Student: What is the target?

Tutor: A phage protein from Sporomusaceae, possibly just one domain of it. The site considered here is mostly helical, mixing hydrophobic side chains with polar ones.

Student: Here is the target sequence: MELDELKQFLKVDGTDLDVVLTGYQAAAEAYLLNTGIAKDYTNALYKTLVTIFCGVLLENPTLLEVKGGIDSIGITFNALVAQLRLSQVTT

And here is the starting design, a 69-residue minibinder: MSEEISELIKEKIKIIKEIISLVLRLLAEAKKPNPDSKESRKLRRSLLRKAIKKVLEFIKVVIKAEEED

Predicted complex (target, then binder):
């Protein structure tokens, strides 16, 4: 996903957060890959999950500092991914 | 199963259903013929903000459940 597109969804102006958002997006990609979801920005679900991941961290960056914060984001996404896979009926 | 565990499970299911509904609306809007329009981007941003708040609410429930384990 283009950084400008991500910034538009998250209502981020300027370039001060470019490095931060790039890092959050990489973390989301790594997490989703660890759950078995390969990077695929042609998939709207994948794009949406990465965007939500970045938005959660952007709105509440202290989640990186609290015990279980990142794991809790992952648990949420894992449940969402499982539900969306069932609704899409993929191979 | 304790009453406390049952209530946490019910709350998790409720929040997850709300998040899925918001995500499905986001996906439907993204599939429209003109997803780059200002109207489409504004609606998707609104849905995204709601989804982010619900994910944070779910995280609070998960963290609380871990503390009581």
């Amino acid at each position: 996903m283009e950084l400008d597109e991500l910034k538009q969804f998250l209502k981020v102006d300027g370039t001060d957060l470019d490095v931060v958002l790039t890092g959050y997006q990489a973390a989301a990609e790594a997490y989703l890959l660890n759950t078995g979801i390969a990077k695929d920005y042609t998939n709207a679900l994948y794009k949406t999950l990465v965007t939500i991941f970045c938005g959660v961290l952007l709105e509440n960056p202290t989640l990186l500092e609290v015990k279980g914060g990142i794991d809790s984001i992952g648990i949420t996404f894992n449940a969402l991914v499982a539900q969306l896979r069932l609704s899409q009926v993929t191979t | 199963m304790s009453e406390e565990i049952s209530e946490l499970i019910k709350e998790k299911i409720k929040i997850i259903k709300e998040i899925i509904s918001l995500v499905l609306r986001l996906l439907a809007e993204a599939k429209k013929p003109n997803p780059d329009s200002k109207e489409s981007r504004k609606l998707r941003r609104s849905l995204l903000r709601k989804a982010i708040k619900k994910v944070l609410e779910f995280i609070k429930v998960v963290i609380k459940a871990e503390e009581e384990d």

Tutor: Every structure and outcome we discuss is computed, and none has been confirmed by experiment. Each variant is made from the incumbent, the best design so far, and compared with it.

Student: The starting design has no reliable pose, so Ala51, in its second helix, has no assignable partners. Is it correct to say that A51Y outperforms it?

Tutor: Incorrect; it is predicted to underperform. The variant has no reliable pose either, so contacts cannot tell us why.

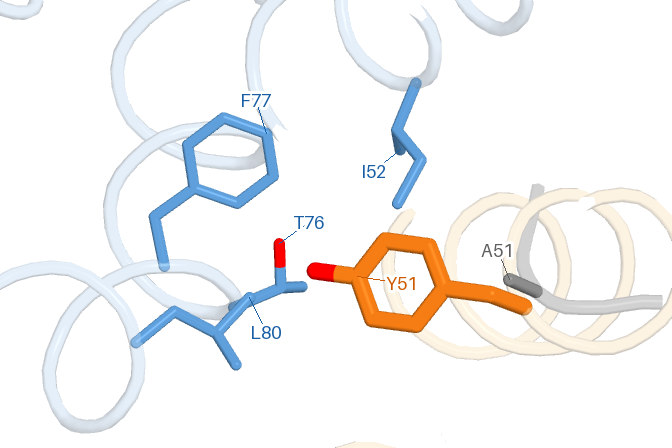
A51Y near the target's Ile52, Thr76, Phe77 and Leu80, with the old side chain gray, the new one orange and target residues blue. Dashes in these pictures mark polar contacts in a single prediction; only those that persist from model to model count as bonds in the text.

Student: Phe58, in the same helix, also lacks assignable partners. Would F58H disrupt binding?

Tutor: No, it enhances predicted binding, and we keep it. A definite pose emerges, with His58 resting against the target's Thr76 and hydrogen bonding to it. Histidine offers a ring with polar nitrogens, which probably suits threonine better than an all-carbon ring does.

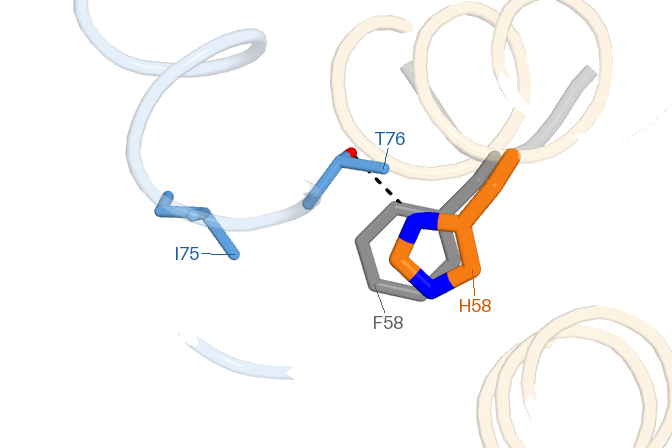
F58H beside the target's Ile75 and Thr76.

Student: Binder Ala51 now grazes the target's Ile52, while Val62 lies against its Ser72 and Ile75. Does A51G/V62P bind less or more avidly than the incumbent?

Tutor: Less avidly, by prediction, and the pose becomes uncertain. Glycine makes a helix more flexible and proline interrupts its backbone hydrogen bonds, so either could be responsible.

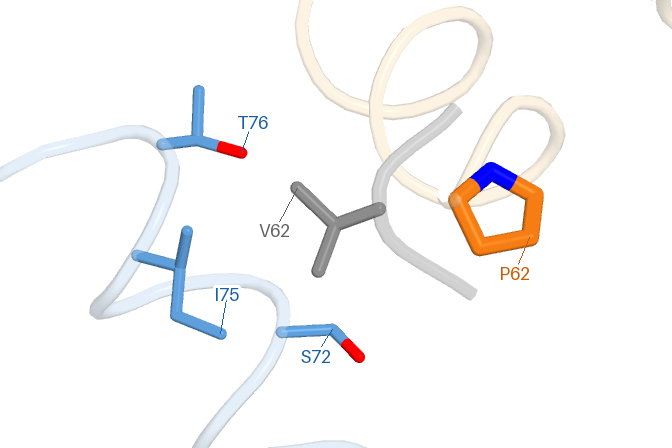
V62P with the target's Ser72, Ile75 and Thr76.

Student: Binder Val55 sits against the target's Ile52, Val56 and Phe77. Should V55F be avoided?

Tutor: Not necessarily; it is modelled as neutral, so valine stays. The ring retains those partners and reaches the target's Thr76 and Leu80, while binder Arg45 picks up Lys11. There seems to be room here, but filling it brings no clear gain.

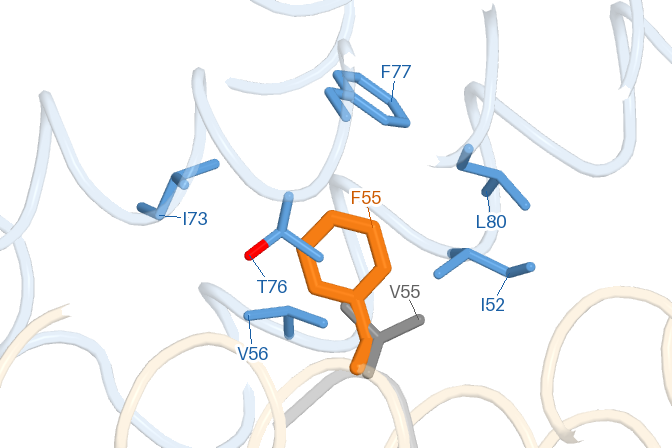
V55F among the target's Ile52, Val56, Thr76, Phe77 and Leu80.

Student: Back to Ala51 and its faint contact with the target's Ile52. Would A51F help or hurt?

Tutor: Hurt, and badly, in the prediction. No dependable pose remains. Together with the tyrosine result, this suggests that an aromatic ring is too bulky here.

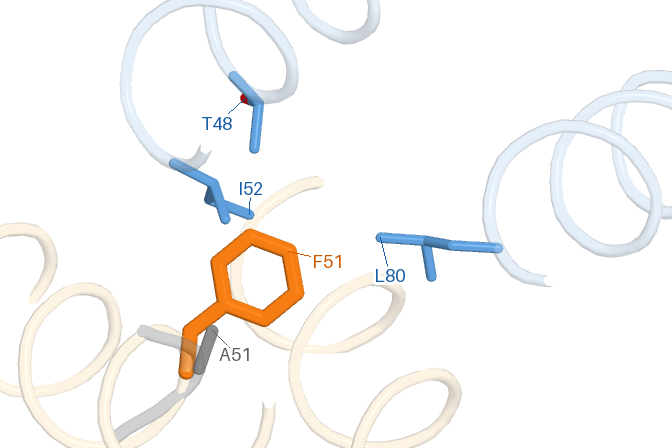
A51F laid onto the earlier design's pose, near the target's Thr48, Ile52 and Leu80.

Student: Binder Ile59 meets the target's Leu63, Ile73 and Thr76. Is it correct that I59K outperforms the incumbent?

Tutor: Incorrect; it is predicted to fall far short, and the pose is no longer trustworthy. Lysine replaces a compact, branched side chain with a flexible, charged one, probably a poor fit for this largely hydrophobic patch.

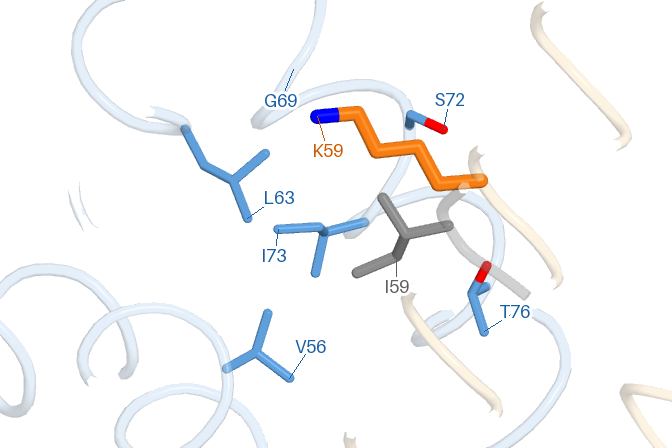
I59K near the target's Leu63, Ser72, Ile73 and Thr76.

Student: Binder Leu48 touches the target's Phe9, Thr51 and Ile52. Would L48F disrupt binding?

Tutor: No, predicted binding improves, and this becomes the incumbent. Phe48 holds those partners and adds the target's Thr48. Binder Arg41 and Arg45 gain contact with Gln8, and Arg44 with Phe9, although Val55 loses Phe77. The broader ring plausibly fills the space beside the target's Phe9 and settles this end of the helix.

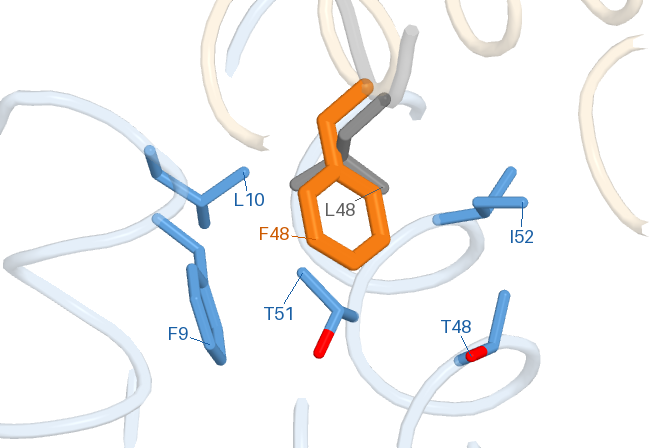
L48F with the target's Phe9, Thr48, Thr51 and Ile52.

Student: Binder Val62 still touches the target's Ser72 and Ile75. Does V62I bind less or more avidly?

Tutor: About equally avidly, as modelled, so we keep valine. Ile62 holds Ile75 but not Ser72; binder Arg41 also loses Gln8, and Val55 loses the target's Ile52. Either branched hydrophobic residue appears adequate.

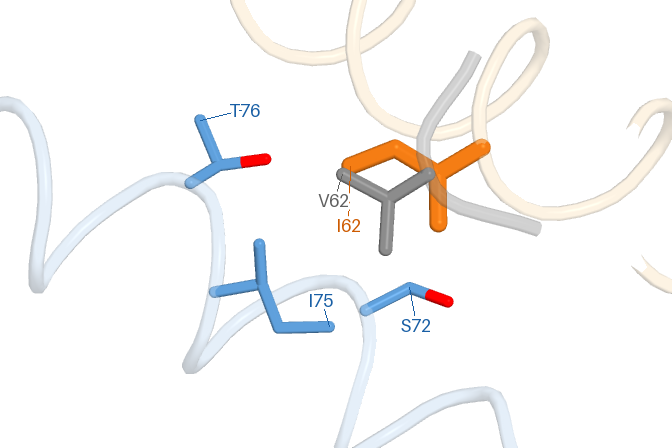
V62I beside the target's Ser72, Ile75 and Thr76.

Student: In the second helix, Ile63 touches the target's Ser72, and Glu68 has no consistent partner. Should I63M/E68A be avoided?

Tutor: No, it boosts predicted binding, and both mutations carry forward. Met63 still touches Ser72, Ala68 has no steady partner, and binder Val55 regains the target's Phe77. Methionine's flexibility or alanine's preference for helices might help, but we cannot divide the credit.

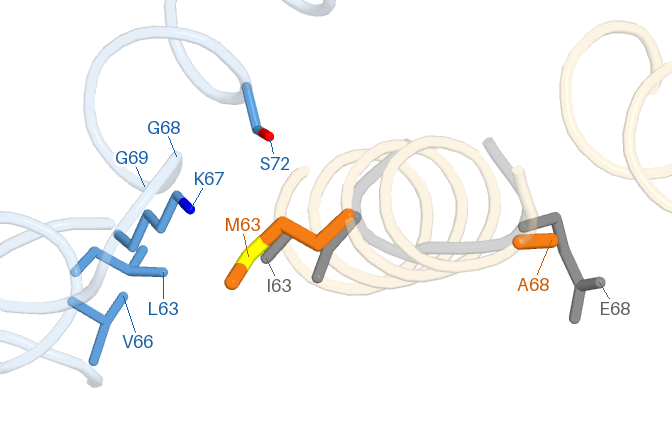
I63M/E68A, with the target's Leu63, Val66, Gly69 and Ser72.

Student: Binder Val55 contacts the target's Ile52, Val56 and Phe77, and Ile59 contacts its Leu63, Ser72, Ile73 and Thr76. Would V55L/I59L help or hurt?

Tutor: Hurt, by a large predicted margin. Leu55 trades Ile52 for Thr76, and Leu59 loses Leu63 and Thr76. Binder Val62 also comes off Ser72 and Ile75, and Ile20 off Leu84. Both replacements are hydrophobic, so shape is the likely issue. Since position 55 tolerated phenylalanine, I suspect position 59, but neither leucine appears alone.

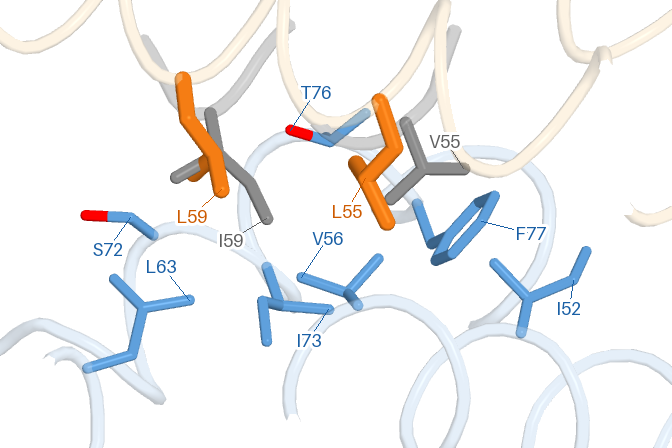
V55L/I59L among the target's Ile52, Val56, Leu63, Ile73, Thr76 and Phe77.

Student: Binder Ala51 now rests against the target's Ile52. Is it correct that A51I outperforms the incumbent?

Tutor: Incorrect; the prediction is worse. Ile51 touches the same residue, but the binder's own Ile52 loses the target's Ile52, and Arg45 loses Lys11. As with the aromatics, extra bulk probably interferes with close seating of the helix.

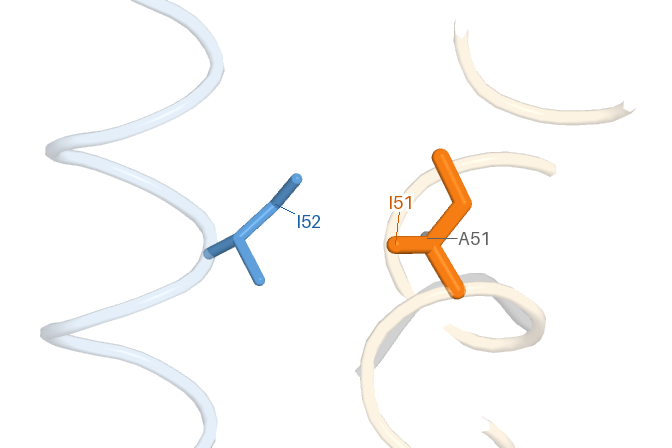
A51I against the target's Ile52.

Student: Binder Leu56 lies along the target's Val56, Glu59 and Asn60. Would L56I disrupt binding?

Tutor: No, predicted binding looks undisturbed, and leucine stays. Isoleucine reaches the same partners, so this partly polar spot seems indifferent to where the side chain branches.

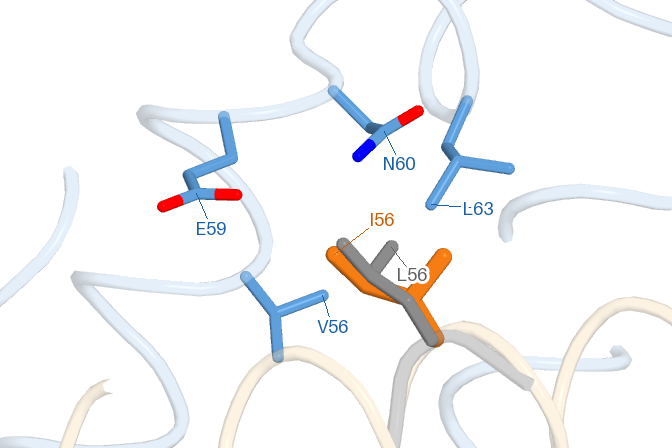
L56I beside the target's Val56, Glu59 and Asn60.

Student: In the first helix, Val23 touches the target's Thr48 and Leu84, and Leu27 its Ala44 and Leu45. Does V23A/L27K bind less or more avidly?

Tutor: Less avidly, according to the prediction. Ala23 keeps Leu84 but loses Thr48, and binder Met63 loses Ser72. Lys27 retains leucine's partners while bringing a charge near them. Reduced packing, that charge, or both could account for the drop.

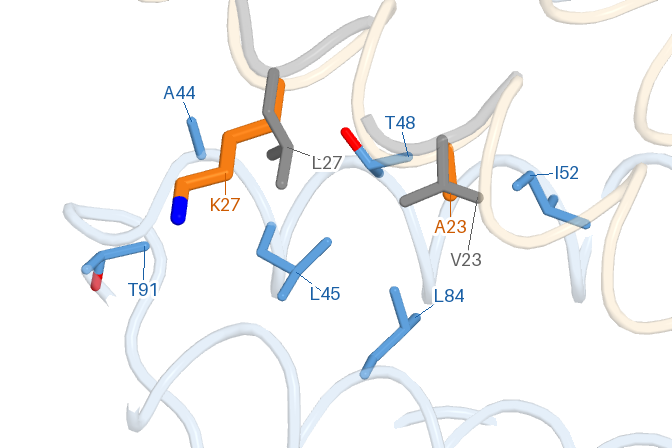
V23A/L27K with the target's Ala44, Leu45, Thr48 and Leu84.

Student: Ile20, also in the first helix, meets the target's Gln83 and Leu84. Should I20V be avoided?

Tutor: No, predicted binding rises, and we adopt it. Val20 has the same partners, so the contacts offer no explanation. The shorter side chain may simply fit more comfortably.

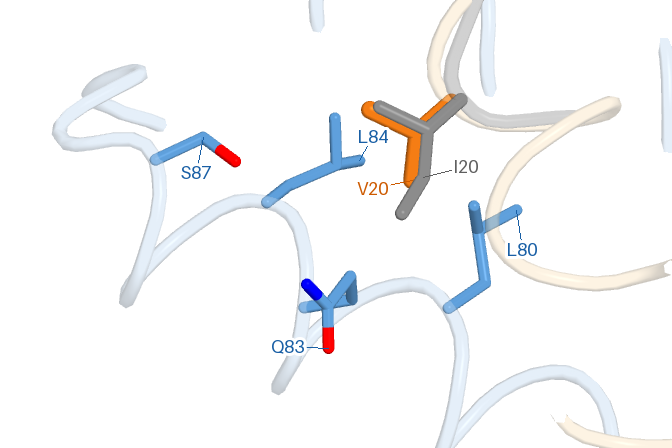
I20V near the target's Leu80, Gln83 and Leu84.

Student: Binder Val23 still touches the target's Thr48 and Leu84, and Arg45 touches its Gln8, Phe9 and Lys11. Would V23I/R45Y help or hurt?

Tutor: Neither, really, as computed, so the incumbent stands. Ile23 adds the target's Ile52 and Leu80, while Tyr45 keeps Lys11 and swaps Gln8 and Phe9 for Leu10. Binder Arg49 forms a salt bridge with the target's Glu59, which Leu56 stops touching. The mutations could each be neutral, or could cancel.

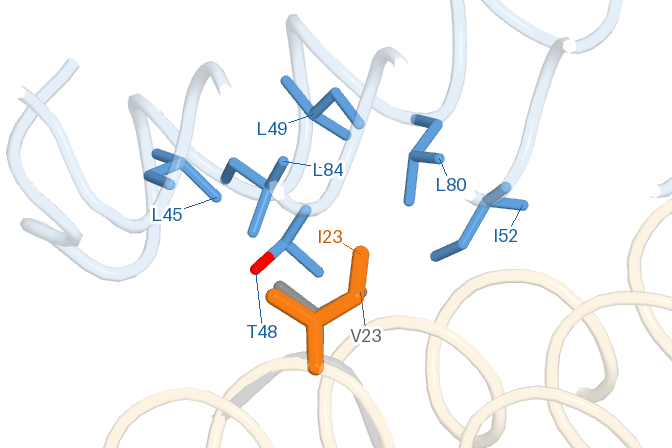
V23I among the target's Thr48, Ile52, Leu80 and Leu84.

Student: Take Arg45 alone, with those same partners. Is it correct that R45Y outperforms the incumbent?

Tutor: Incorrect; predicted performance is on par, and arginine stays. Tyr45 again touches the target's Leu10 and Lys11, and the same exchange occurs at Glu59. So that exchange does not require V23I, whose extra packing apparently adds little.

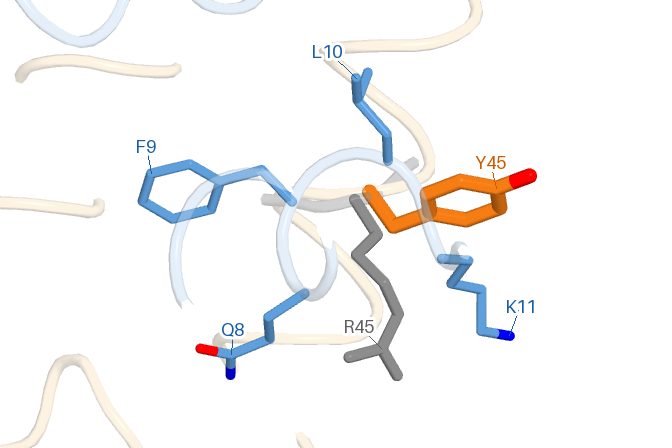
R45Y beside the target's Gln8, Phe9, Leu10 and Lys11.

Student: Lys12, in the binder's first helix, has no regular contact with the target. Would K12L disrupt binding?

Tutor: No, it enhances predicted binding, and we keep it. Leu12 has no regular partner either, and binder Leu56 loses the target's Asn60, so the contacts do not explain the gain. Leucine might stabilize the binder's own fold.

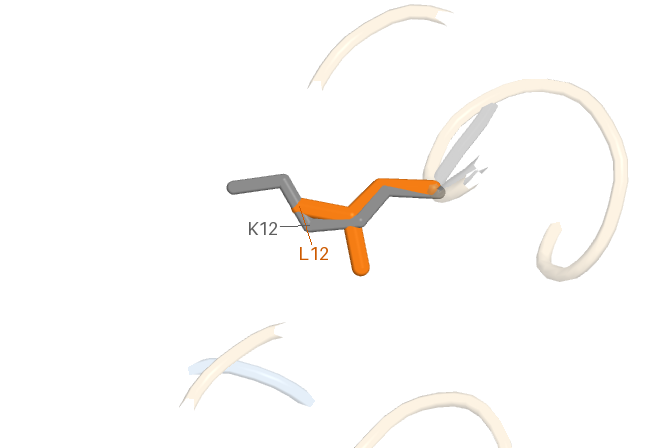
K12L, with no target residue close enough to be drawn.

Student: Which design comes out best overall?

Tutor: The one carrying K12L/I20V/L48F/F58H/I63M/E68A, which is predicted to bind far better than the start and has a confidently modelled interface.

Its sequence is: MSEEISELIKELIKIIKEIVSLVLRLLAEAKKPNPDSKESRKLRRSLFRKAIKKVLEHIKVVMKAEEAD

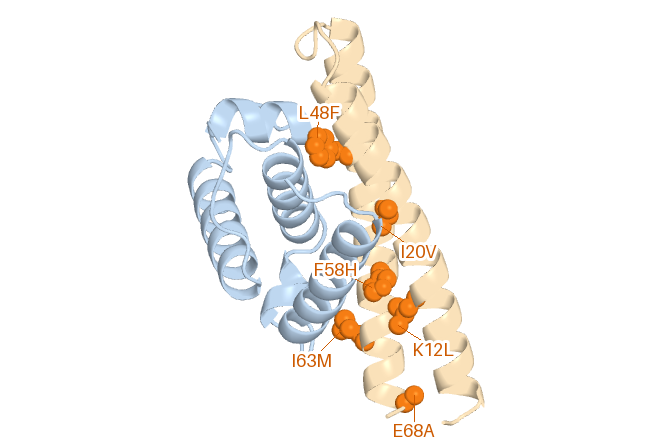
The whole final complex, with the target pale blue, the binder pale orange and side chains that differ from the start as orange spheres.

Student: What does this target want from a binder?

Tutor: The predictions favor a mostly hydrophobic face on two helices. On the binder's second helix, they favor an aromatic ring at 48 beside the target's Phe9, a small alanine at 51, hydrophobic residues at 52 and 55 over the target's Ile52 and Val56, and isoleucine at 59 against its Leu63 and Ile73. Polar contacts complement these: His58 hydrogen bonds to the target's Thr76, and Lys53 forms a salt bridge with its Glu59, though position 53 is untested.

On the first helix, Ile16, Ile19, Val20, Val23, Leu26 and Leu27 cover the target around Leu45, Thr48, Leu80 and Leu84, with valine preferred to isoleucine at 20. Binder positions 23, 45, 55, 56 and 62 each tolerate an alternative without clear benefit, so added contacts alone do not mean a better design.

The predictions argue against bulk at 51 and lysine at 59. They also disfavor A51G/V62P, V55L/I59L and V23A/L27K, though only as pairs.